# Computed mutations at a three-helix minibinder interface on molybdopterin synthase

Target, the catalytic subunit of molybdopterin synthase from Bacteria (possibly one domain of it): MIKTKIQSEIFNIVDEMKEISGSKANGATVSFIGSVRDLKSENLKTLEIEHFPKMAEKVLNKTAQYAYKNWGLSQCIIIHRYGKLNVNDPIVLIITSSPHRKEAFKANEYIIDFLKTNAPFWKKENTEKRSYWVNQKD

Starting binder, a minibinder of 94 residues: DVERVTSIIDQVKRIADRSERNGQERILAALNVIVRLLRNKLRVVQATGSQEDLAELLDMMDIAQEYFIKLVKRESPKVAREIKRLLKEVRKLQ

A model of the two together, with the target as the first chain:
């Protein structure tokens, strides 16, 4: 089972984990949550995330399909948020399940690393002093 | 053609660089994400020589540029027109 979703709403990790626990083949499940961090020097208030909807859907789905096949996963879930988020709000949830733990961990790390450089999201940081769109050259 | 695709991506990068000089921060942020994504895929095409990977890159360029035009049309009609011209070049390669 592969699930990829892009949404403004917070995701419910317990509900997503219940969908996975319905599979008889899962010996191991790994989850990763990426969250909004505070900026030491400027006291971040909110983070605003924009994206290319069709491209983001394509990238998330293709990444999940690759990981699913390459590590023999039984389940792969990727949920990414957009919109205005507060400090400590979750941004991304990645859940990988497999018969054994090694593949679930490796797949999860692969997905995290791949999205870091290939996900079509950009962000605006709103601090106490100013707001600016983050420039990531390359 | 890989050379034509590289040229189009480089032209998008030059639009992004001009947007930085003009203080168009949102346009810059979005274009740099597009350029990075497309350059990453271009490296795969160059490494594999695969026609399937090239077709996927052209599809990604179409999708990204079409949405970007809609995203910035009211904020910067000039940038939207420039990207629209480049999208026509992409579609000729498909």
């Amino acid at each position: 089972m592969i699930k990829t979703k892009i949404q403004s709403e917070i995701f419910n990790i317990v509900d997503e984990m219940k969908e996975i626990s319905g599979s008889k083949a899962n010996g191991a499940t790994v989850s990763f949550i990426g969250s909004v961090r505070d900026l030491k020097s400027e006291n971040l208030k909110t983070l605003e995330i924009e994206h290319f909807p069709k491209m983001a859907e394509k990238v998330l789905n293709k990444t999940a399909q690759y990981a699913y096949k390459n590590w023999g996963l039984s389940q792969c879930i990727i949920i990414h948020r957009y919109g205005k988020l507060n400090v400590n709000d979750p941004i991304v949830l990645i859940i990988t399940s497999s018969p054994h733990r090694k593949e679930a961990f490796k797949a999860n790390e692969y997905i995290i690393d791949f999205l870091k450089t290939n996900a079509p999201f950009w962000k605006k940081e709103n601090t106490e002093k100013r707001s600016y769109w983050v420039n990531q050259k390359d | 053609d890989v050379e034509r695709v590289t040229s189009i991506i480089d032209q998008v990068k030059r639009i992004a660089d001009r947007s930085e000089r003009n203080g168009q921060e949102r346009i810059l942020a979005a274009l740099n994400v597009i350029v990075r994504l497309l350059r990453n895929k271009l490296r795969v095409v160059q490494a594999t020589g695969s026609q399937e990977d090239l077709a996927e890159l052209l599809d990604m360029m179409d999708i990204a540029q079409e949405y970007f035009i809609k995203l910035v049309k009211r904020e910067s009609p000039k940038v939207a027109r420039e990207i629209k011209r480049l999208l026509k070049e992409v579609r000729k390669l498909q």

## The binding site

The target enzyme takes part in making the molybdenum cofactor. The site combined a helical stretch (Pro53 to Lys62), a second short helical segment (Lys116 to Asn118), strand residues Glu50, Phe121, Trp122, Tyr132 and Trp133, and loop residues that included Phe52, Pro120 and Asn135 to Lys137. It was therefore mixed in character: aromatic and apolar surface lay beside several lysines and exposed backbone.

In the starting model, binder helices 2 and 3 made nearly all the contacts. On helix 2, Ala29, Ala30 and Val33 packed against target Trp122, Arg26 paired with Glu50, and Asn40 hydrogen-bonded to Asn118. On helix 3, Ile63, Tyr67 and Phe68 covered the stretch from Phe52 to Met55.

All structures and rankings here are computed estimates of interface quality, and no experiment stands behind them. Each candidate carried one mutation and was compared with the baseline, meaning the best design up to that point.

## The polar rim of helices 1 and 2

The first candidate was E20L. Glu20, on binder helix 1, sat at the margin of the site, with only marginal contact to target Asn135 and Lys137. The candidate ranked level with the baseline, which was kept. Leu20 had no lasting contact with the target. Since the glutamate had been doing little in this model, losing its charge probably mattered little too.

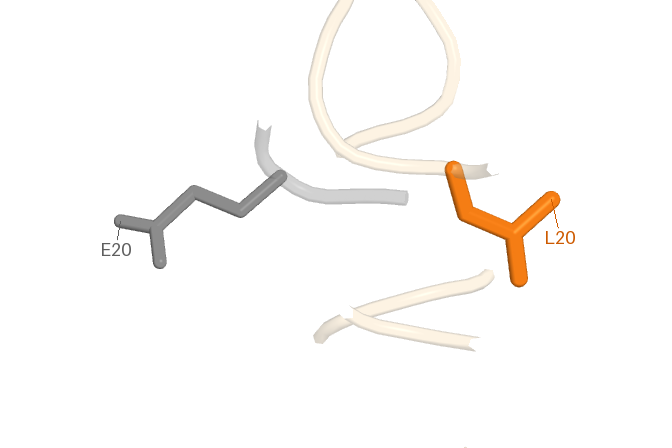
Close-up of E20L, with the old binder laid onto the new pose: the old side chain is gray and the new one orange, while target residues, blue in these views, are too far away to be drawn. Throughout, dashed lines are the polar contacts of just the one model drawn; some don't hold up in repeat predictions, and the text doesn't count them.

R36Q changed a helix 2 residue with several polar contacts. The side chain of Arg36 hydrogen-bonded to the backbone of target Thr117 and to Gln136, and it also lay against Asp138. Even so, the mutation was predicted to make no real difference, and the baseline stood. Gln36 kept only packing against Thr117. The contacts do not explain why losing the hydrogen bonds cost nothing.

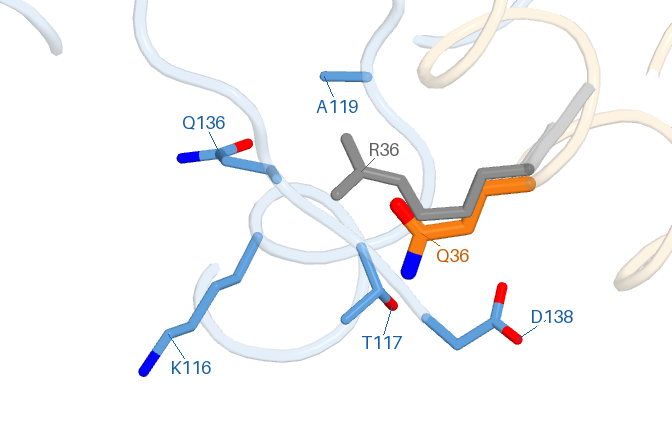
Close-up of R36Q with target residues Lys116, Thr117, Ala119, Gln136 and Asp138.

E25S altered the helix 2 residue facing target Trp133. Glu25 packed on that tryptophan and hydrogen-bonded to its backbone. The candidate ranked lower, so Glu25 was retained. Ser25 still touched Trp133, but the hydrogen bond was gone. The shorter side chain probably could not replace that polar contact.

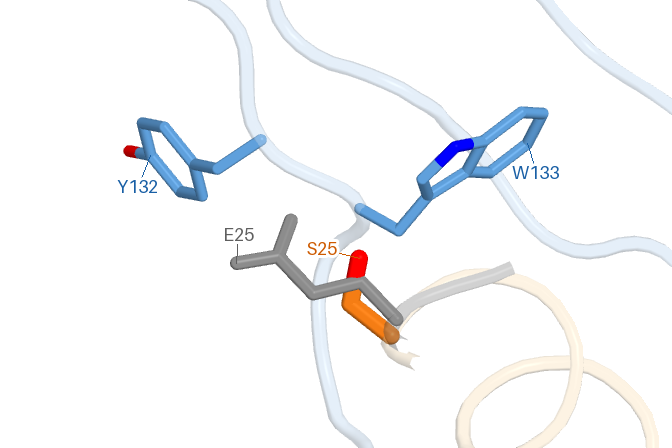
Close-up of E25S with target residues Tyr132 and Trp133.

## Trp122 and the Lys62 end of the site

A30F placed a large aromatic ring in the middle of helix 2, where Ala30 packed against target Trp122. This mutation was expected to hurt, and the baseline did not change. Phe30 also packed on Trp122, but binder Leu71 lost its contact with that residue and Ile63 lost Met55, while Leu37 gained Pro120. The likeliest reading is that the added bulk disturbed neighboring contacts that the small alanine had left room for.

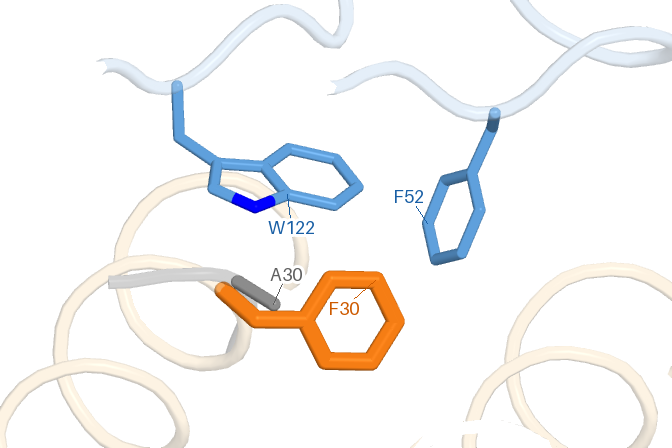
Close-up of A30F with target residues Phe52 and Trp122.

E56L removed a negative charge from helix 3. Glu56 formed a salt bridge with target Lys62 and packed along it. The candidate ranked far lower and was set aside. Leu56 had only slight contact with Lys62. Elsewhere, Leu37 exchanged Met55 for Pro120, and Leu71 again lost Trp122. Leucine cannot balance a lysine's charge, which probably accounts for part of the drop; the shifted neighbors may account for more.

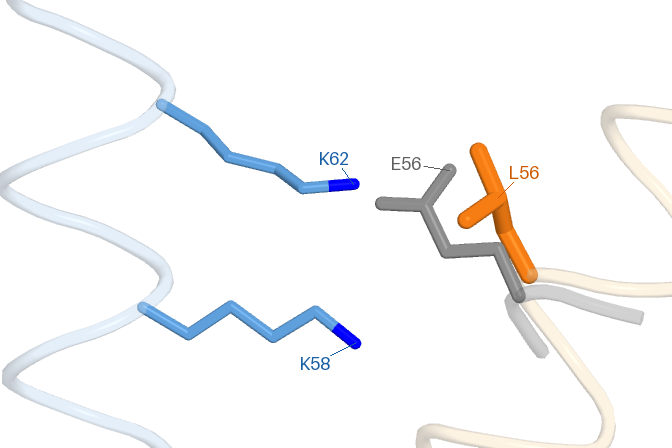
Close-up of E56L with target residues Lys58 and Lys62.

## Around Met55 and the Phe52–Pro53 turn

L37I swapped one apolar side chain for another of equal size but different branching. Leu37, on helix 2, packed on target Met55, Val59 and Asn118. The candidate ranked higher and became the new baseline. Ile37 kept Met55 and Asn118, gave up Val59, and reached Ala119 and Pro120, while binder Ile63 added a contact with Lys58. The changed shape probably suited this largely apolar patch better.

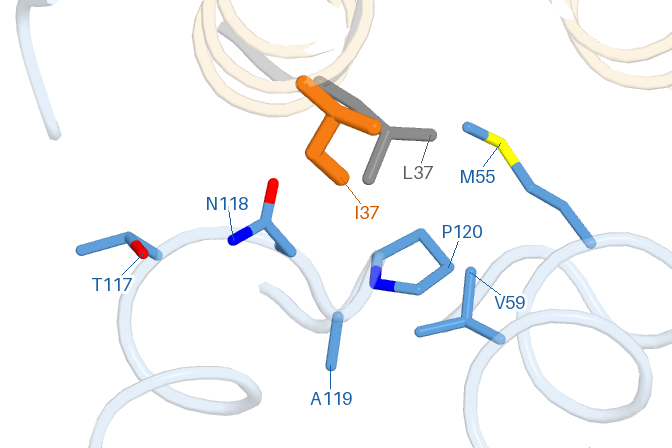
Close-up of L37I with target residues Met55, Val59, Thr117, Asn118, Ala119 and Pro120.

With Ile37 in place, Y67I tested helix 3 where Tyr67 packed on target Phe52 and Pro53. It ranked lower, and tyrosine stayed. Ile67 still packed on both residues and touched Lys54 as well, so a simple loss of contact does not explain the result. One possibility is that a purely apolar side chain suits a spot with a lysine and polar backbone nearby less well.

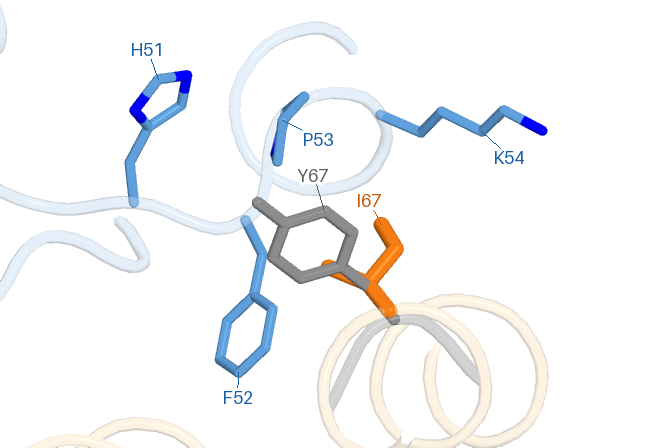
Close-up of Y67I with target residues His51, Phe52, Pro53 and Lys54.

M60L affected another helix 3 residue, Met60, which packed on target Met55. The prediction was neutral, and methionine was kept. Leu60 only grazed Met55 and Lys58, but binder Ala64 picked up a contact with Met55. That gain may have made up for the weaker one, leaving the apolar cover over Met55 much the same overall.

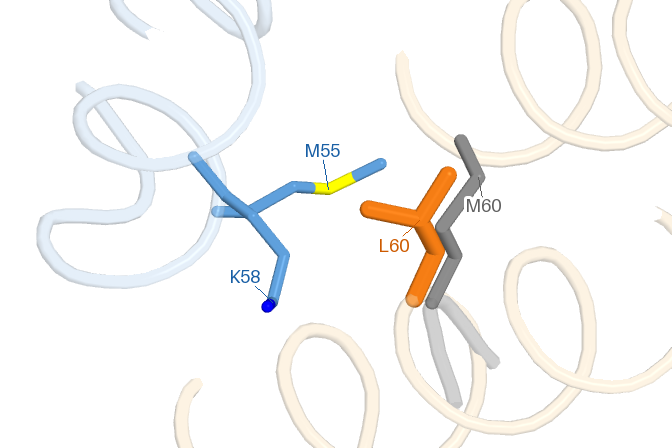
Close-up of M60L with target residues Met55 and Lys58.

Y67D returned to position 67, this time replacing the tyrosine that packed on Phe52 and Pro53 with a short, negatively charged side chain. The candidate ranked higher, and Asp67 was carried forward into the baseline. It packed on Phe52, Pro53 and Lys54, and its side chain hydrogen-bonded to the backbone of Lys54 and Met55. Ala30 also gained Phe52, Met60 gained Lys58, and Ala64 gained Met55. Ile67 had packed on the same three residues without those hydrogen bonds, so the polar contacts are the likeliest source of the predicted gain.

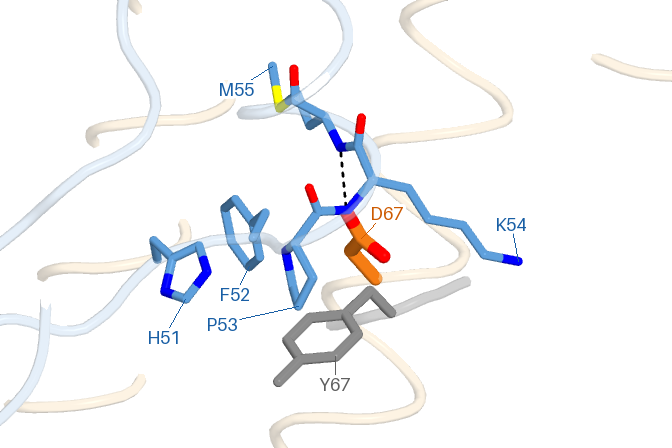
Close-up of Y67D with target residues His51, Phe52, Pro53, Lys54 and Met55.

## The Trp133 edge and the target's lysines

E25L revisited position 25 in the new baseline, where Glu25 packed on target Trp133 but no longer showed the hydrogen bond to its backbone. The candidate ranked about the same, and glutamate remained. Leu25 also packed on Trp133, and Arg36 gained a contact with Thr117. An apolar side chain can probably rest against the tryptophan about as well as glutamate's carbon chain does.

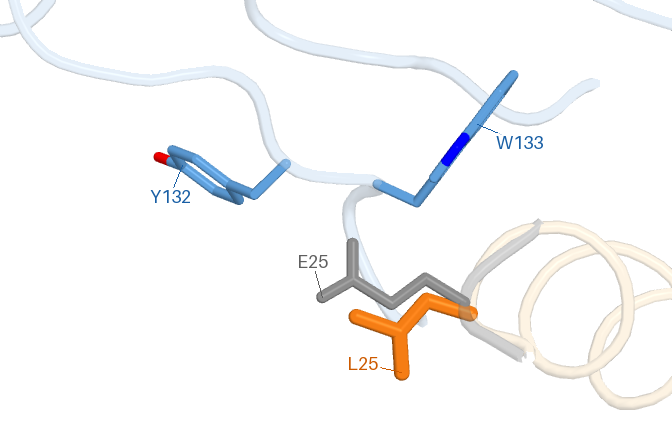
Close-up of E25L with target residues Tyr132 and Trp133.

K70R exchanged one positively charged residue for another on helix 3. Lys70 lay close to target Lys54, an unfavorable pairing of like charges. There was no meaningful change in rank, and lysine was kept. Arg70 sat near Lys54 in the same way. Because the mutation preserved the charge, it probably left the repulsion largely as it was.

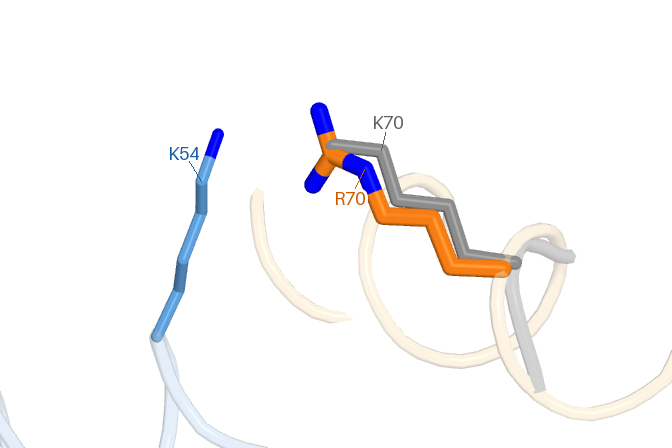
Close-up of K70R with target residue Lys54.

D59Q took the charge off a helix 3 residue that formed a salt bridge with target Lys58. It was predicted to perform on a par with the baseline, which did not change. Gln59 packed on Lys58 and hydrogen-bonded to it. A neutral polar contact thus appeared to be an adequate substitute for the charged one.

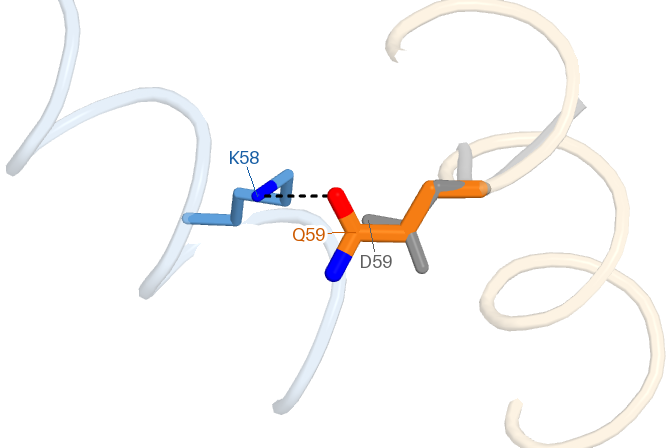
Close-up of D59Q with target residue Lys58.

D59E kept the negative charge but lengthened the side chain, again starting from the salt bridge between Asp59 and Lys58. This candidate also ranked level, and aspartate stayed. Glu59 retained the salt bridge and added packing along the lysine. With the charge pairing preserved, the extra reach seemed to bring little.

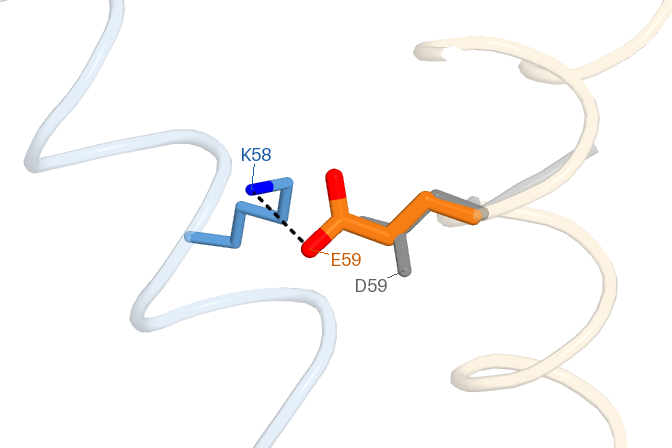
Close-up of D59E with target residue Lys58.

E25D shortened the acidic side chain that packed on Trp133. The ranking hardly moved, and Glu25 was retained. Asp25 packed on the tryptophan as well. Charge and basic contact were both preserved, which fits the neutral result.

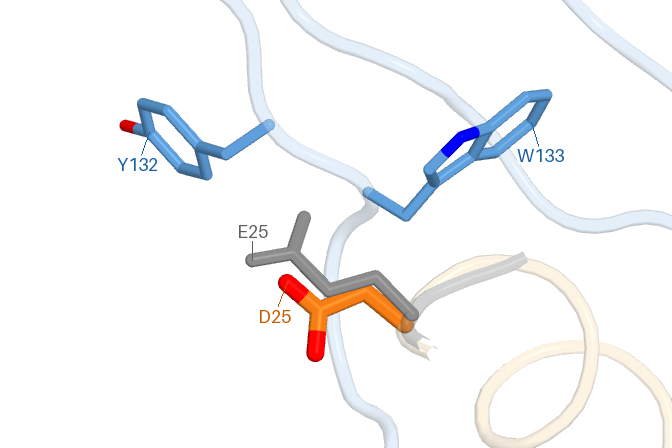
Close-up of E25D with target residues Tyr132 and Trp133.

D59Y replaced the acidic partner of Lys58 with a large aromatic residue. The candidate was again indistinguishable from the baseline, so Asp59 was kept. Tyr59 packed on Lys58 without a salt bridge, and the separate salt bridge between binder Glu20 and target Lys137 disappeared. Contact with the broad tyrosine side chain may have offset the lost charge pairing at Lys58.

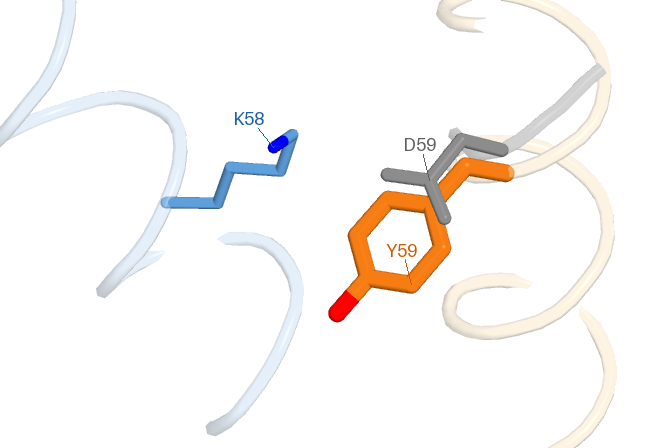
Close-up of D59Y with target residue Lys58.

## Lys137, Met55 and Trp133

E20D shortened the helix 1 residue that, in the current baseline, formed a salt bridge with target Lys137. The candidate ranked far lower, and glutamate was retained. Asp20 made no lasting contact with the target; Asp67 lost Pro53, while Glu66 gained Lys54. The shorter side chain probably fell short of the lysine. That alone does not explain so large a drop, because D59Y had lost the same salt bridge at no predicted cost.

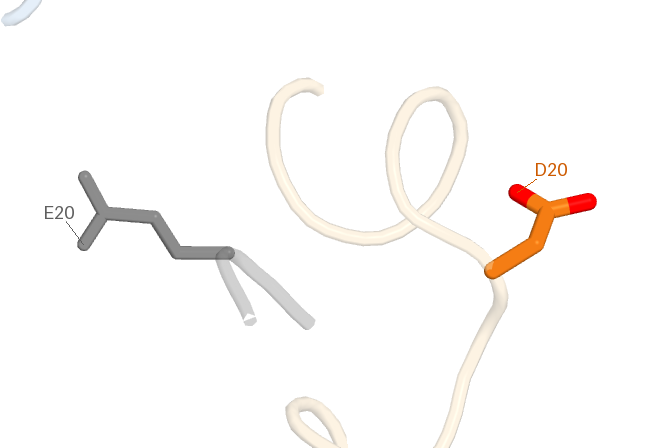
Close-up of E20D, with the old binder laid onto the new pose and no target residue close enough to be drawn.

A64E put a longer, charged side chain on helix 3 where Ala64 packed against target Met55. It was expected to hurt, and alanine stayed. Glu64 still touched Met55, but Ala30 lost Phe52, Met60 lost Lys58 and Asp67 lost Pro53; Arg36 gained Thr117. The extra size and charge probably fitted poorly beside an apolar methionine.

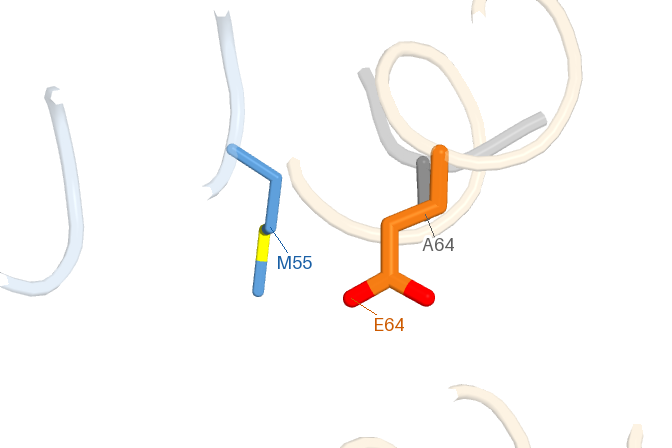
Close-up of A64E with target residue Met55.

E25A cut the side chain facing Trp133 back to a single methyl group. The candidate ranked about the same, leaving the baseline as it was. Ala25 still packed on the tryptophan. In this background, even a small side chain seemed enough to maintain the contact.

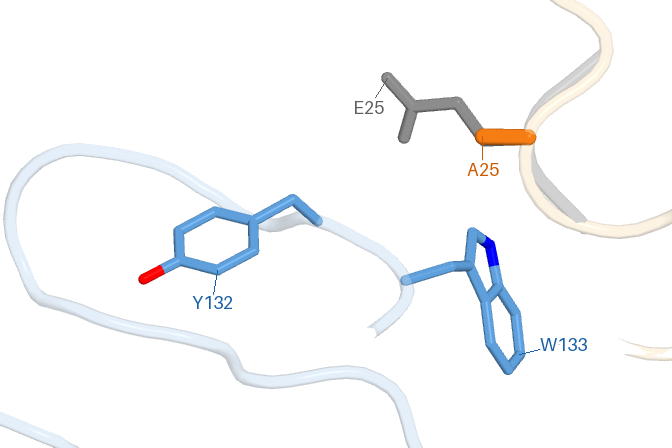
Close-up of E25A with target residues Tyr132 and Trp133.

## The final design

The best design overall was the starting binder with L37I and Y67D. It was predicted to rank far above the start, with a confidently modeled interface.

Final binder sequence: DVERVTSIIDQVKRIADRSERNGQERILAALNVIVRILRNKLRVVQATGSQEDLAELLDMMDIAQEDFIKLVKRESPKVAREIKRLLKEVRKLQ

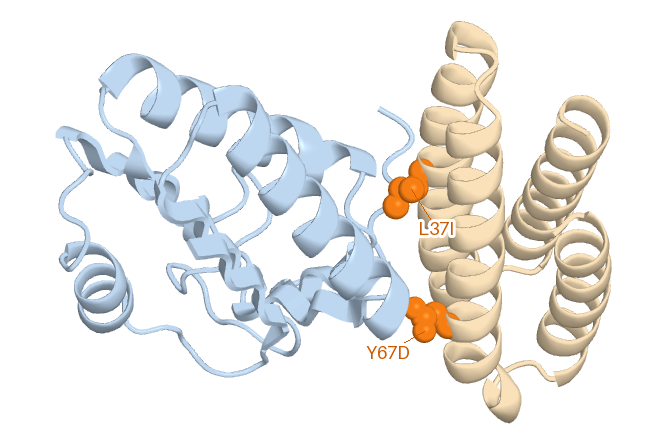
The whole final complex, with the target in pale blue, the binder in pale orange, and the side chains that differ from the start shown as orange spheres.

## What this target wants from a binder

The predictions favor an apolar core on helices 2 and 3, with polar groups placed where the target offers backbone or charge. At position 37, facing Met55 and the Asn118 to Pro120 segment, isoleucine was preferred to leucine. At position 67, beside Phe52 to Met55, aspartate was preferred to tyrosine and isoleucine ranked below tyrosine, which points to a short side chain able to hydrogen-bond to exposed backbone.

Positions 30 and 64 are best kept small: phenylalanine at the first and glutamate at the second both ranked lower. Position 60 accepted either methionine or leucine against Met55.

An acidic residue at position 56 looked valuable near Lys62, although only leucine was tried there, and in the starting background. Position 59 was forgiving, as acidic, neutral polar and aromatic side chains all served against Lys58. Position 70 accepted either lysine or arginine, so relief of the like charge near Lys54 remains untested.

Some lessons depend on the background. At position 25, serine ranked lower in the starting design, yet leucine, aspartate and alanine were all neutral later, once the hydrogen bond to Trp133 was absent. At position 20, leucine was neutral early and aspartate strongly unfavorable later, so glutamate is the cautious choice. Glutamine at position 36 was also neutral, but only in the starting design.

Other modeled contacts, including Arg26 with Glu50, Asn40 with Asn118, and Ala29, Val33 and Leu71 with Trp122, were never mutated directly. Keeping them is reasonable, but their individual worth is unknown. Above all, the predictions advise against bulk at the small helix positions and against giving up polar contacts without a replacement, though several such losses appeared to cost nothing.